The target is the PIN family toxin component of a Caldilineaceae toxin-antitoxin system, or possibly one domain of it.

Target sequence: MIVVLDTNVLVSALLSPFQAPARVLDLVLSGEIDAVIDDRIMAEYREVLARPKFDFDMRAVQDLLDYFEHAGVAVQATPLTIDLPDPDDCLFVEAAASAEAILVSGNLRHFPPENCHGIVVESPRAFLERWQMQNG

Starting nanobody, numbered sequentially along the chain: QVQLVETGGGLVQPGGSLRLSCTASGFTISIYHITWYRQAPGKQRELVAVINALTDITNYTDSVRGRFTISRDNTKNMVYLQMNSLKPEDTAVYYCNVLNTSSWGQGTQVTVSS

Predicted complex (target, then binder):
């Protein structure tokens, strides 16, 4: 299975190890599922993970970004005509469409289905239920 | 090969101390949530401590809070459990693992006895 991780899912996974976002990230880091990257996604991850409020170890942040660069599924996303509540979320939909990936997001209201070009958008919990049903 | 190996267990008197080590090979521990679990004979494996990926944020089960300290050294790719004020009820096999994995190592035996 191939996913795009909304940045808030990534941050939640790192801050809350016993919640569904962390379990999705664990599947990526074990190689059970693949995470999509492109230059815009990586730039957003770097910017958000560096915010002082999270107090992340910057060397470990670089180790995580290096993992995504090495193990991630790189795409060159085609621009789409997308009308989302937050225009800054369009990059995730474009990457998911290019890779035929599932977009995993904790805030589904940001991704109205009629505006997402037929990609699947799921919460971390709903994605885990799908993955478990397919992988037993 | 991806592996976690526990060492440092032993026999200790009540009130004593031990330091357990968890050595990772084949992957970088800084980006994973790393846990210590323990299992006493006839009991289910229970979570003892966790250290979060990317941070020094830690959490403990109530029975060890204030007595045990989880820490890591990313340059050595190692995680530690410092156990102080040990009690007979701490007797168990201790395991370190990546959170949410189903693969377990051999563990290291800790026995607290007079």
């Amino acid at each position: 299975m191939i996913v795009v991780l909304d940045t808030n899912v990534l941050v939640s996974a790192l801050l809350s190890p016993f919640q569904a976002p962390a379990r999705v990230l664990d599947l990526v880091l074990s190689g059970e599922i693949d995470a999509v990257i492109d230059d815009r996604i990586m730039a957003e991850y770097r910017e958000v993970l560096a915010r002082p409020k999270f107090d992340f170890d910057m060397r470990a942040v670089q180790d995580l970004l290096d993992y995504f660069e090495h193990a991630g599924v790189a795409v060159q996303a085609t621009p789409l005509t997308i009308d989302l509540p937050d225009p800054d979320d369009c990059l995730f939909v474009e990457a998911a469409a290019s890779a035929e990936a599932i977009l995993v997001s904790g805030n589904l209201r940001h991704f109205p289905p009629e505006n997402c070009h037929g990609i699947v958008v799921e919460s971390p919990r709903a994605f885990l239920e799908r993955w478990q049903m397919q992988n037993g | 090969q991806v592996q976690l190996v526990e060492t440092g267990g032993g026999l200790v008197q009540p009130g004593g101390s031990l330091r357990l080590s968890c050595t990772a090979s084949g992957f970088t521990i800084s980006i994973y949530h790393i846990t210590w679990y323990r299992q006493a004979p006839g009991k289910q494996r229970e979570l003892v401590a966790v250290i979060n990926a990317l941070t020094d944020i830690t959490n403990y089960t109530d029975s060890v809070r204030g007595r045990f300290t989880i820490s890591r050294d990313n340059t050595k790719n190692m995680v530690y459990l410092q156990m102080n004020s040990l009690k007979p009820e701490d007797t168990a096999v201790y395991y370190c693992n990546v959170l949410n994995t189903s693969s377990w190592g051999q563990g290291t035996q800790v026995t607290v006895s007079s």

All structures and effects on binding described here are a model's predictions, presumably reasonable but never measured.

The first variant, N52L, was disfavored by the calculation. In the binder's CDR2, Asn52 had rested against the target's Pro17, and leucine kept that contact while also reaching Leu15. A greasy side chain would seem to suit those neighbors, so the contacts did not explain the result. The starting design remained the current lead.

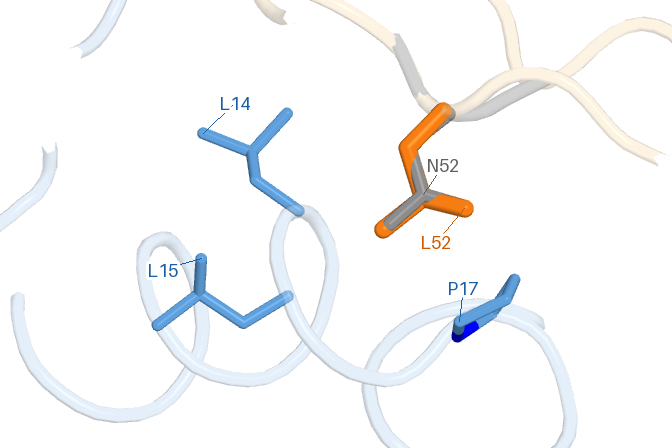
N52L beside target Leu14, Leu15 and Pro17, with the old side chain gray, the new one orange and target residues blue. The close-ups each come from a single predicted structure, whose polar contacts are dashed; the text counts only contacts that most of the models share.

With L54V, the modelled interface deteriorated sharply. Leu54, also in CDR2, had nestled among the target's Leu14, Phe56, Ala60, Val61 and Leu64, with a backbone-to-backbone hydrogen bond to Asp57. The valine variant could not be placed reliably. Valine is shorter and branches closer to the backbone, so it probably fitted this hydrophobic pocket poorly.

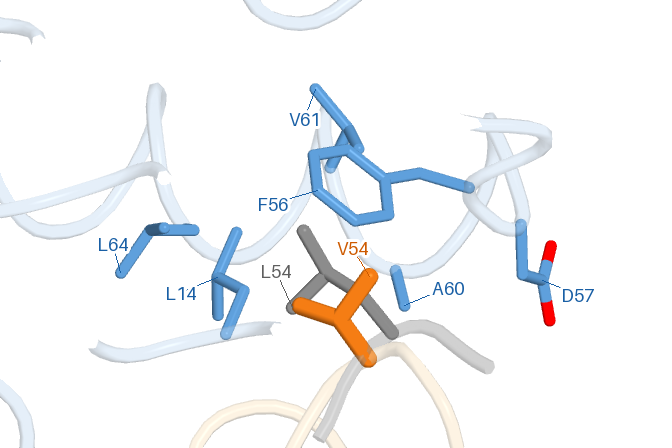
L54V among target Leu14, Phe56, Asp57, Ala60, Val61 and Leu64.

I31L + V50I + L54M made the nanobody much less likely to bind, by the model. Ile31 in CDR1 had lain against the target's Asp63, Leu64 and Tyr67, Val50 in CDR2 against Phe18, and Leu54 in its pocket. Every swap preserved hydrophobic character, yet no dependable binding position emerged. Shape apparently mattered, though no single swap could be blamed.

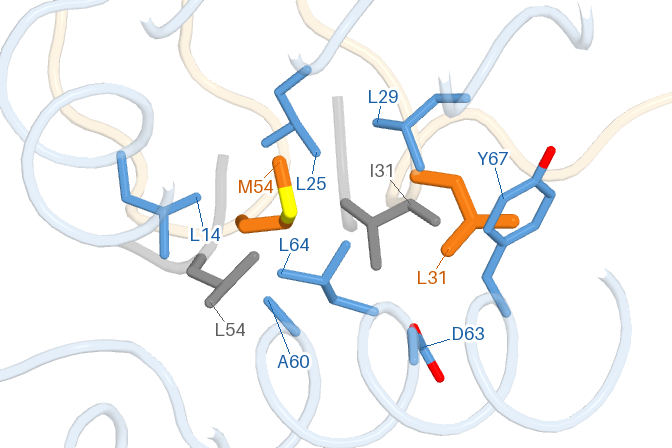
L54M and I31L with target Leu14, Leu25, Leu29, Ala60, Asp63, Leu64 and Tyr67.

Y32R improved the modelled interface. Tyr32 in CDR1 had touched the target's Leu29 and hydrogen-bonded to its backbone. Arginine gave up that bond but still leaned on Leu29, adding a salt bridge to the target's Asp26 and a hydrogen bond to its Ser30. A long stem with a positive tip plausibly suited a leucine flanked by an acid. This variant became the current lead.

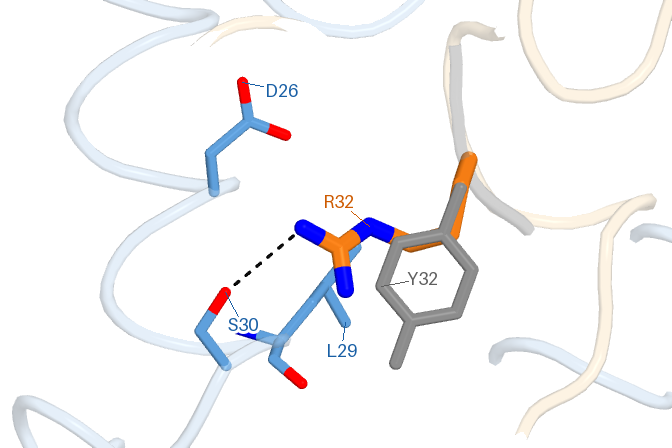
Y32R beside target Asp26, Leu29 and Ser30.

The calculation favored I34M + N52L + N100Y. Binder position 34 had no consistent target contact before or after, while Leu52 again added the target's Leu15 to Pro17. In CDR3, Asn100 had touched and hydrogen-bonded to the target's Asp26. Tyrosine instead spread along Ala22, Arg23 and Asp26 and bonded to the backbone of Pro17.

That broader footprint was a plausible source of the gain, especially as N52L alone had been disfavored earlier, but the contributions could not be separated. All three swaps entered the current lead.

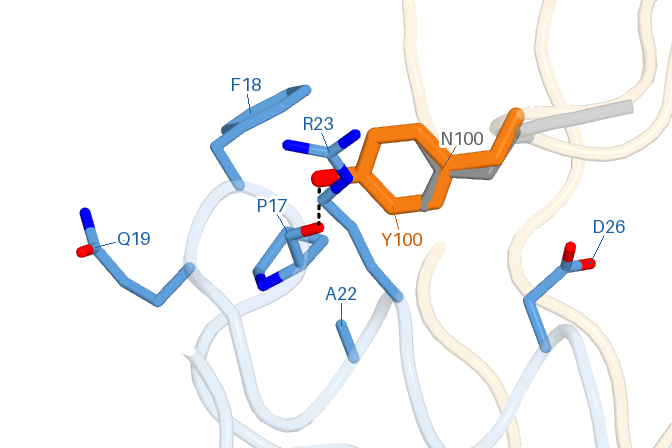
N100Y with target Pro17, Phe18, Gln19, Ala22, Arg23 and Asp26.

Y100D left the modelled interface about as good as before. Aspartate lost the tyrosine's bond to the target's Pro17 and its contact with Ala22, but still touched Arg23 and bonded to Asp26 through its own backbone. The binder's Arg32 also regained a hydrogen bond to target Ser30. These bonds, and perhaps a negative charge near Arg23, may have compensated for the missing ring. The current lead kept Tyr100.

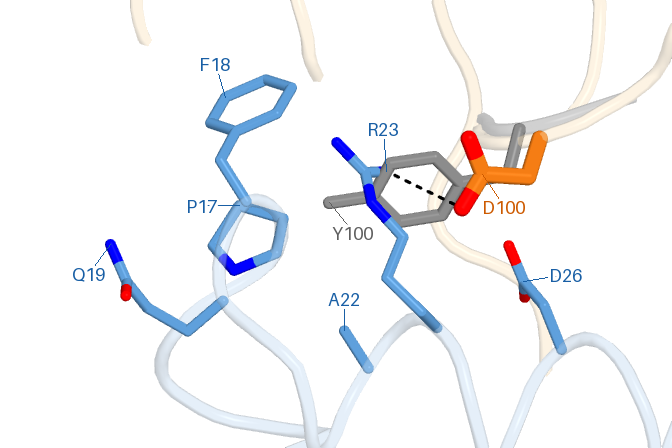
Y100D with target Pro17, Phe18, Gln19, Ala22, Arg23 and Asp26.

Y100L was strongly disfavored by the calculation. Of the tyrosine's contacts, leucine retained only the one with the target's Arg23, and it formed no hydrogen bond. Asparagine, tyrosine and aspartate had each made one, suggesting that this partly charged patch needed a polar partner more than hydrophobic bulk.

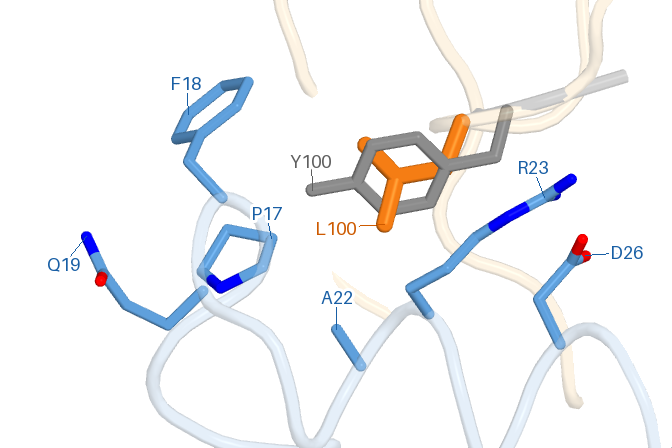
Y100L with target Pro17, Phe18, Gln19, Ala22, Arg23 and Asp26.

After L99Q, the nanobody was about equally likely to bind, by the model. Leu99 in CDR3 had covered the target's Pro17 and Phe18, whereas glutamine only grazed Asp26. The binder's Tyr100 also lost touch with Ala22, but its Val50 picked up Pro17. Neighboring binder residues probably covered this patch well enough to make the leucine dispensable. The swap was not retained.

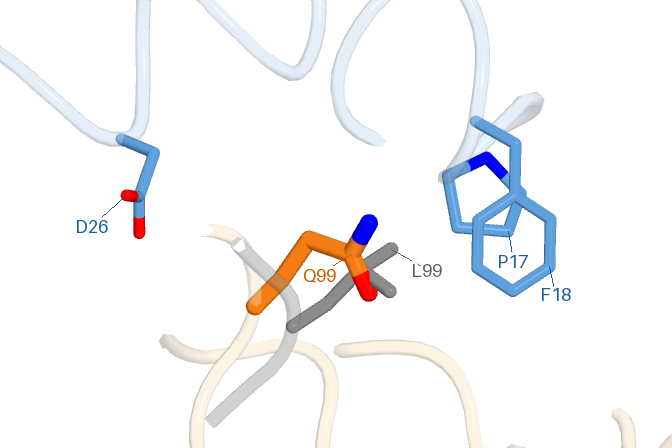
L99Q near target Pro17, Phe18 and Asp26.

L54F caused a large deterioration in the modelled interface. Phenylalanine preserved the leucine's contacts and added the target's Leu64, which Leu54 no longer reached in the current lead. The binder's Tyr100 also settled against Pro17. However, its His33 lost target Leu14 and its Leu52 lost Leu15, so the larger ring may have pushed neighboring parts of the interface apart.

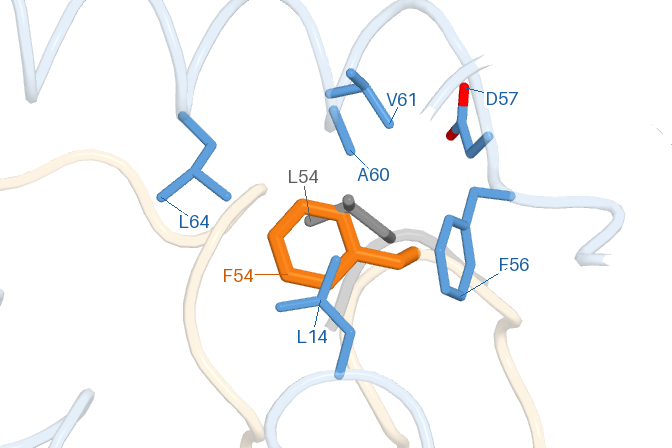
L54F among target Leu14, Phe56, Asp57, Ala60, Val61 and Leu64.

T101S made binding more likely, by the model. This CDR3 swap removed only a methyl group, and neither threonine nor serine touched the target consistently. The contacts offered no explanation, although an indirect effect on the loop was possible. Ser101 joined the current lead.

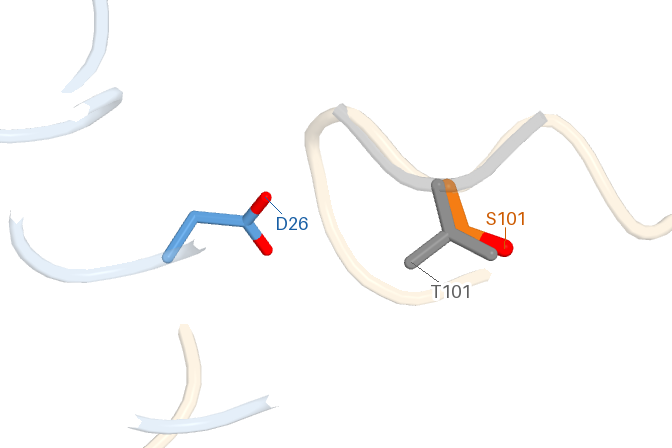
T101S shown with target Asp26.

The reversal R32Y was heavily disfavored by the calculation. Tyrosine kept contact with the target's Leu29 and restored the bond to its backbone, but the salt bridge to Asp26 disappeared. Arginine had now outperformed tyrosine in two backgrounds, supporting the inference that the charge pair mattered.

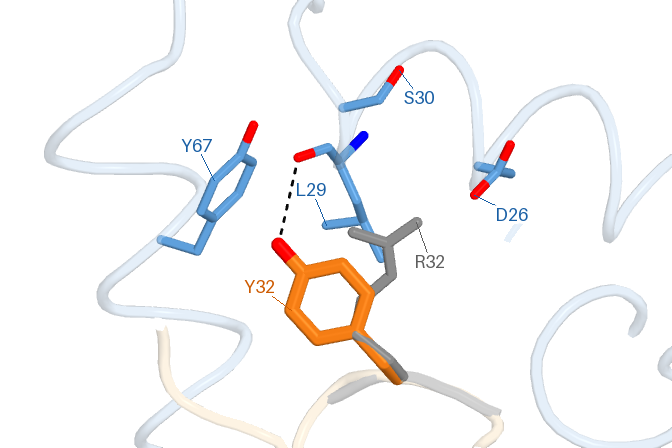
R32Y with target Asp26, Leu29, Ser30 and Tyr67.

With L54Y, binding became far less likely, by the model. Like phenylalanine, tyrosine kept the leucine's contacts and reached the target's Leu64, while the binder's Leu52 lost Leu15. The ring again seemed too bulky, and its hydroxyl gained no hydrogen bond in return.

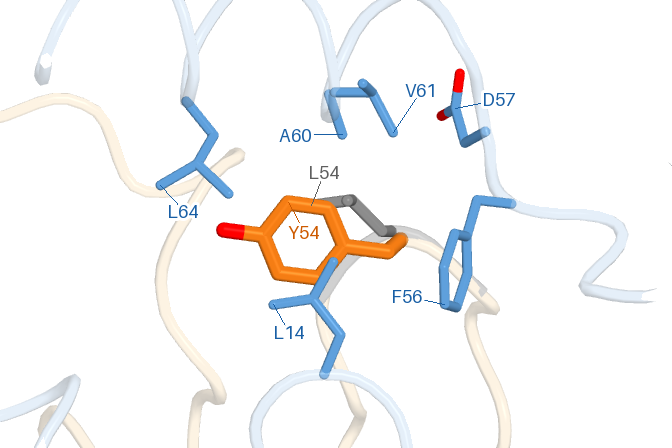
L54Y among target Leu14, Phe56, Asp57, Ala60, Val61 and Leu64.

The modelled interface deteriorated greatly with I31K + V50N + Y100M, and the nanobody's placement became uncertain. Lysine put a charge where Ile31 had met the target's Leu29, Asp63, Leu64 and Tyr67. Asparagine replaced the nonpolar Val50 beside target Phe18, and methionine removed the hydroxyl and ring of Tyr100. Any of these could have contributed.

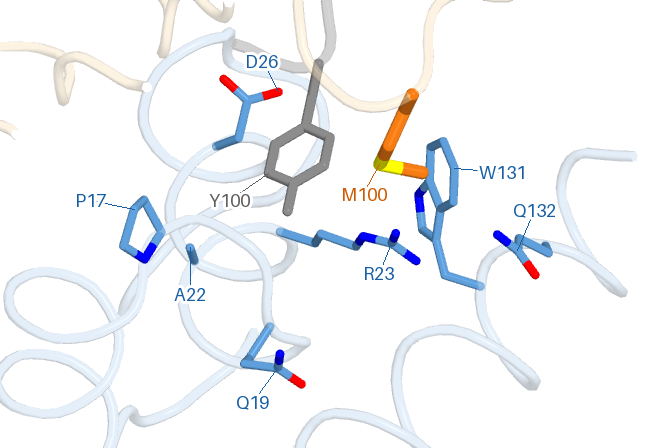
Y100M with target Pro17, Gln19, Ala22, Arg23, Asp26, Trp131 and Gln132.

The calculation strongly disfavored I31E, giving no trustworthy arrangement of the complex. Glutamate would have brought a negative charge against the target's Leu29, Leu64 and Tyr67, right beside Asp63. Lost hydrophobic contact and charge repulsion were both plausible causes.

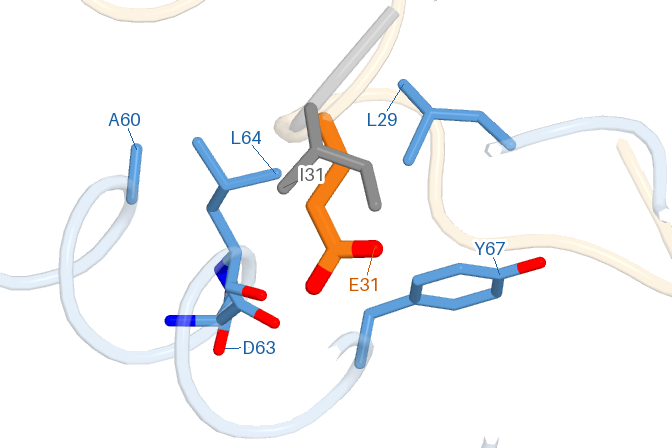
I31E, laid onto the earlier design's pose, with target Leu29, Ala60, Asp63, Leu64 and Tyr67.

I31L alone also left the nanobody much less likely to bind, by the model, and without a reliable position on the target. Leucine matches isoleucine in size and greasiness but branches farther from the backbone. The surface around the target's Leu29, Leu64 and Tyr67, or the CDR1 loop itself, apparently needed isoleucine's shape. This swap might have been enough to undermine the earlier combination containing it.

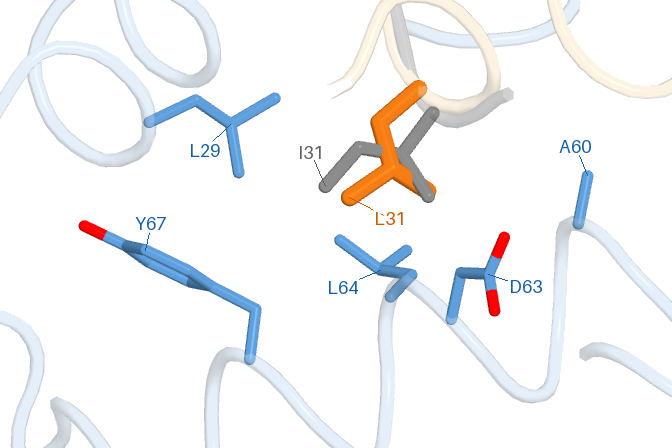
I31L with target Leu29, Ala60, Asp63, Leu64 and Tyr67.

L54F, now on the lead carrying Ser101, was again strongly disfavored by the calculation. The ring added the target's Leu64 to the leucine's contacts, and once more the binder's Leu52 lost Leu15. That loss accompanied every aromatic swap here, consistent with crowding.

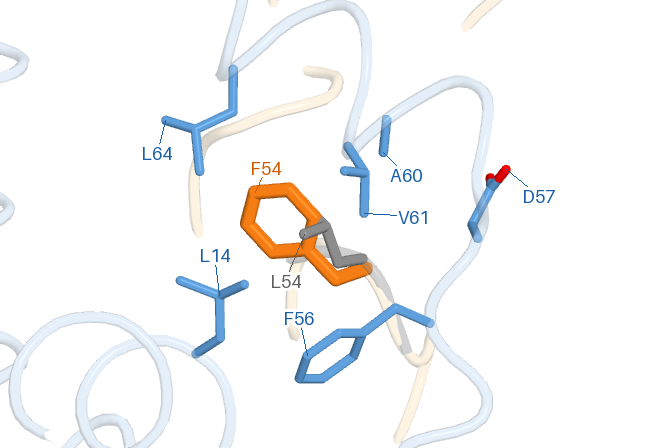
L54F among target Leu14, Phe56, Asp57, Ala60, Val61 and Leu64.

The best design overall carried Y32R + I34M + N52L + N100Y + T101S. Its interface was predicted with confidence, and it was far more likely to bind than the starting nanobody, by the model.

Final sequence: QVQLVETGGGLVQPGGSLRLSCTASGFTISIRHMTWYRQAPGKQRELVAVILALTDITNYTDSVRGRFTISRDNTKNMVYLQMNSLKPEDTAVYYCNVLYSSSWGQGTQVTVSS

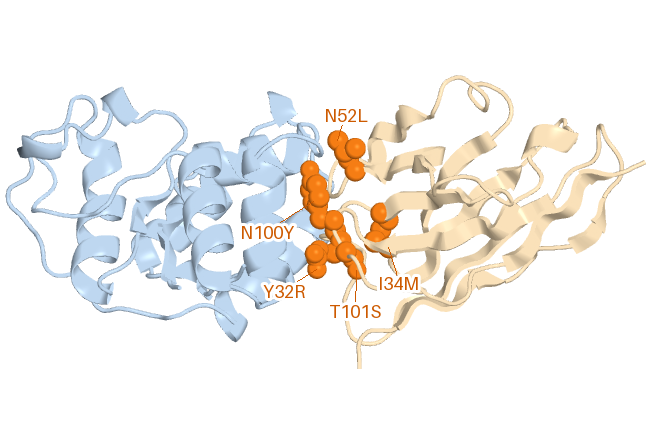
The whole final complex, with the target pale blue, the binder pale orange and side chains that differ from the start as orange spheres.

Against this target, the predictions favor two closely fitted hydrophobic side chains on the binder: Ile31 against the target's Leu29, Leu64 and Tyr67, and Leu54 in the pocket of Leu14, Phe56, Ala60 and Val61. They also favor Arg32 paired with target Asp26, and a hydrogen-bonding residue at binder position 100 near Arg23, where tyrosine and aspartate did about equally well.

Around these, the binder's Leu47, Val50, Leu52 and Leu99 covered the target's Leu15, Pro17 and Phe18, with position 99 tolerating glutamine. The binder's Ser30 and His33 hydrogen-bonded to Asp63 and the Ala13 backbone respectively, and its Thr55 touched Phe56, though these were never varied. Ser101 was favored for unclear reasons, and Met34 and Leu52 only as part of a combination.

The predictions argue against valine or aromatic rings at binder position 54, glutamate or even leucine at 31, tyrosine at 32 and leucine at 100. At the closely fitted positions, they favor matching shape over adding contacts.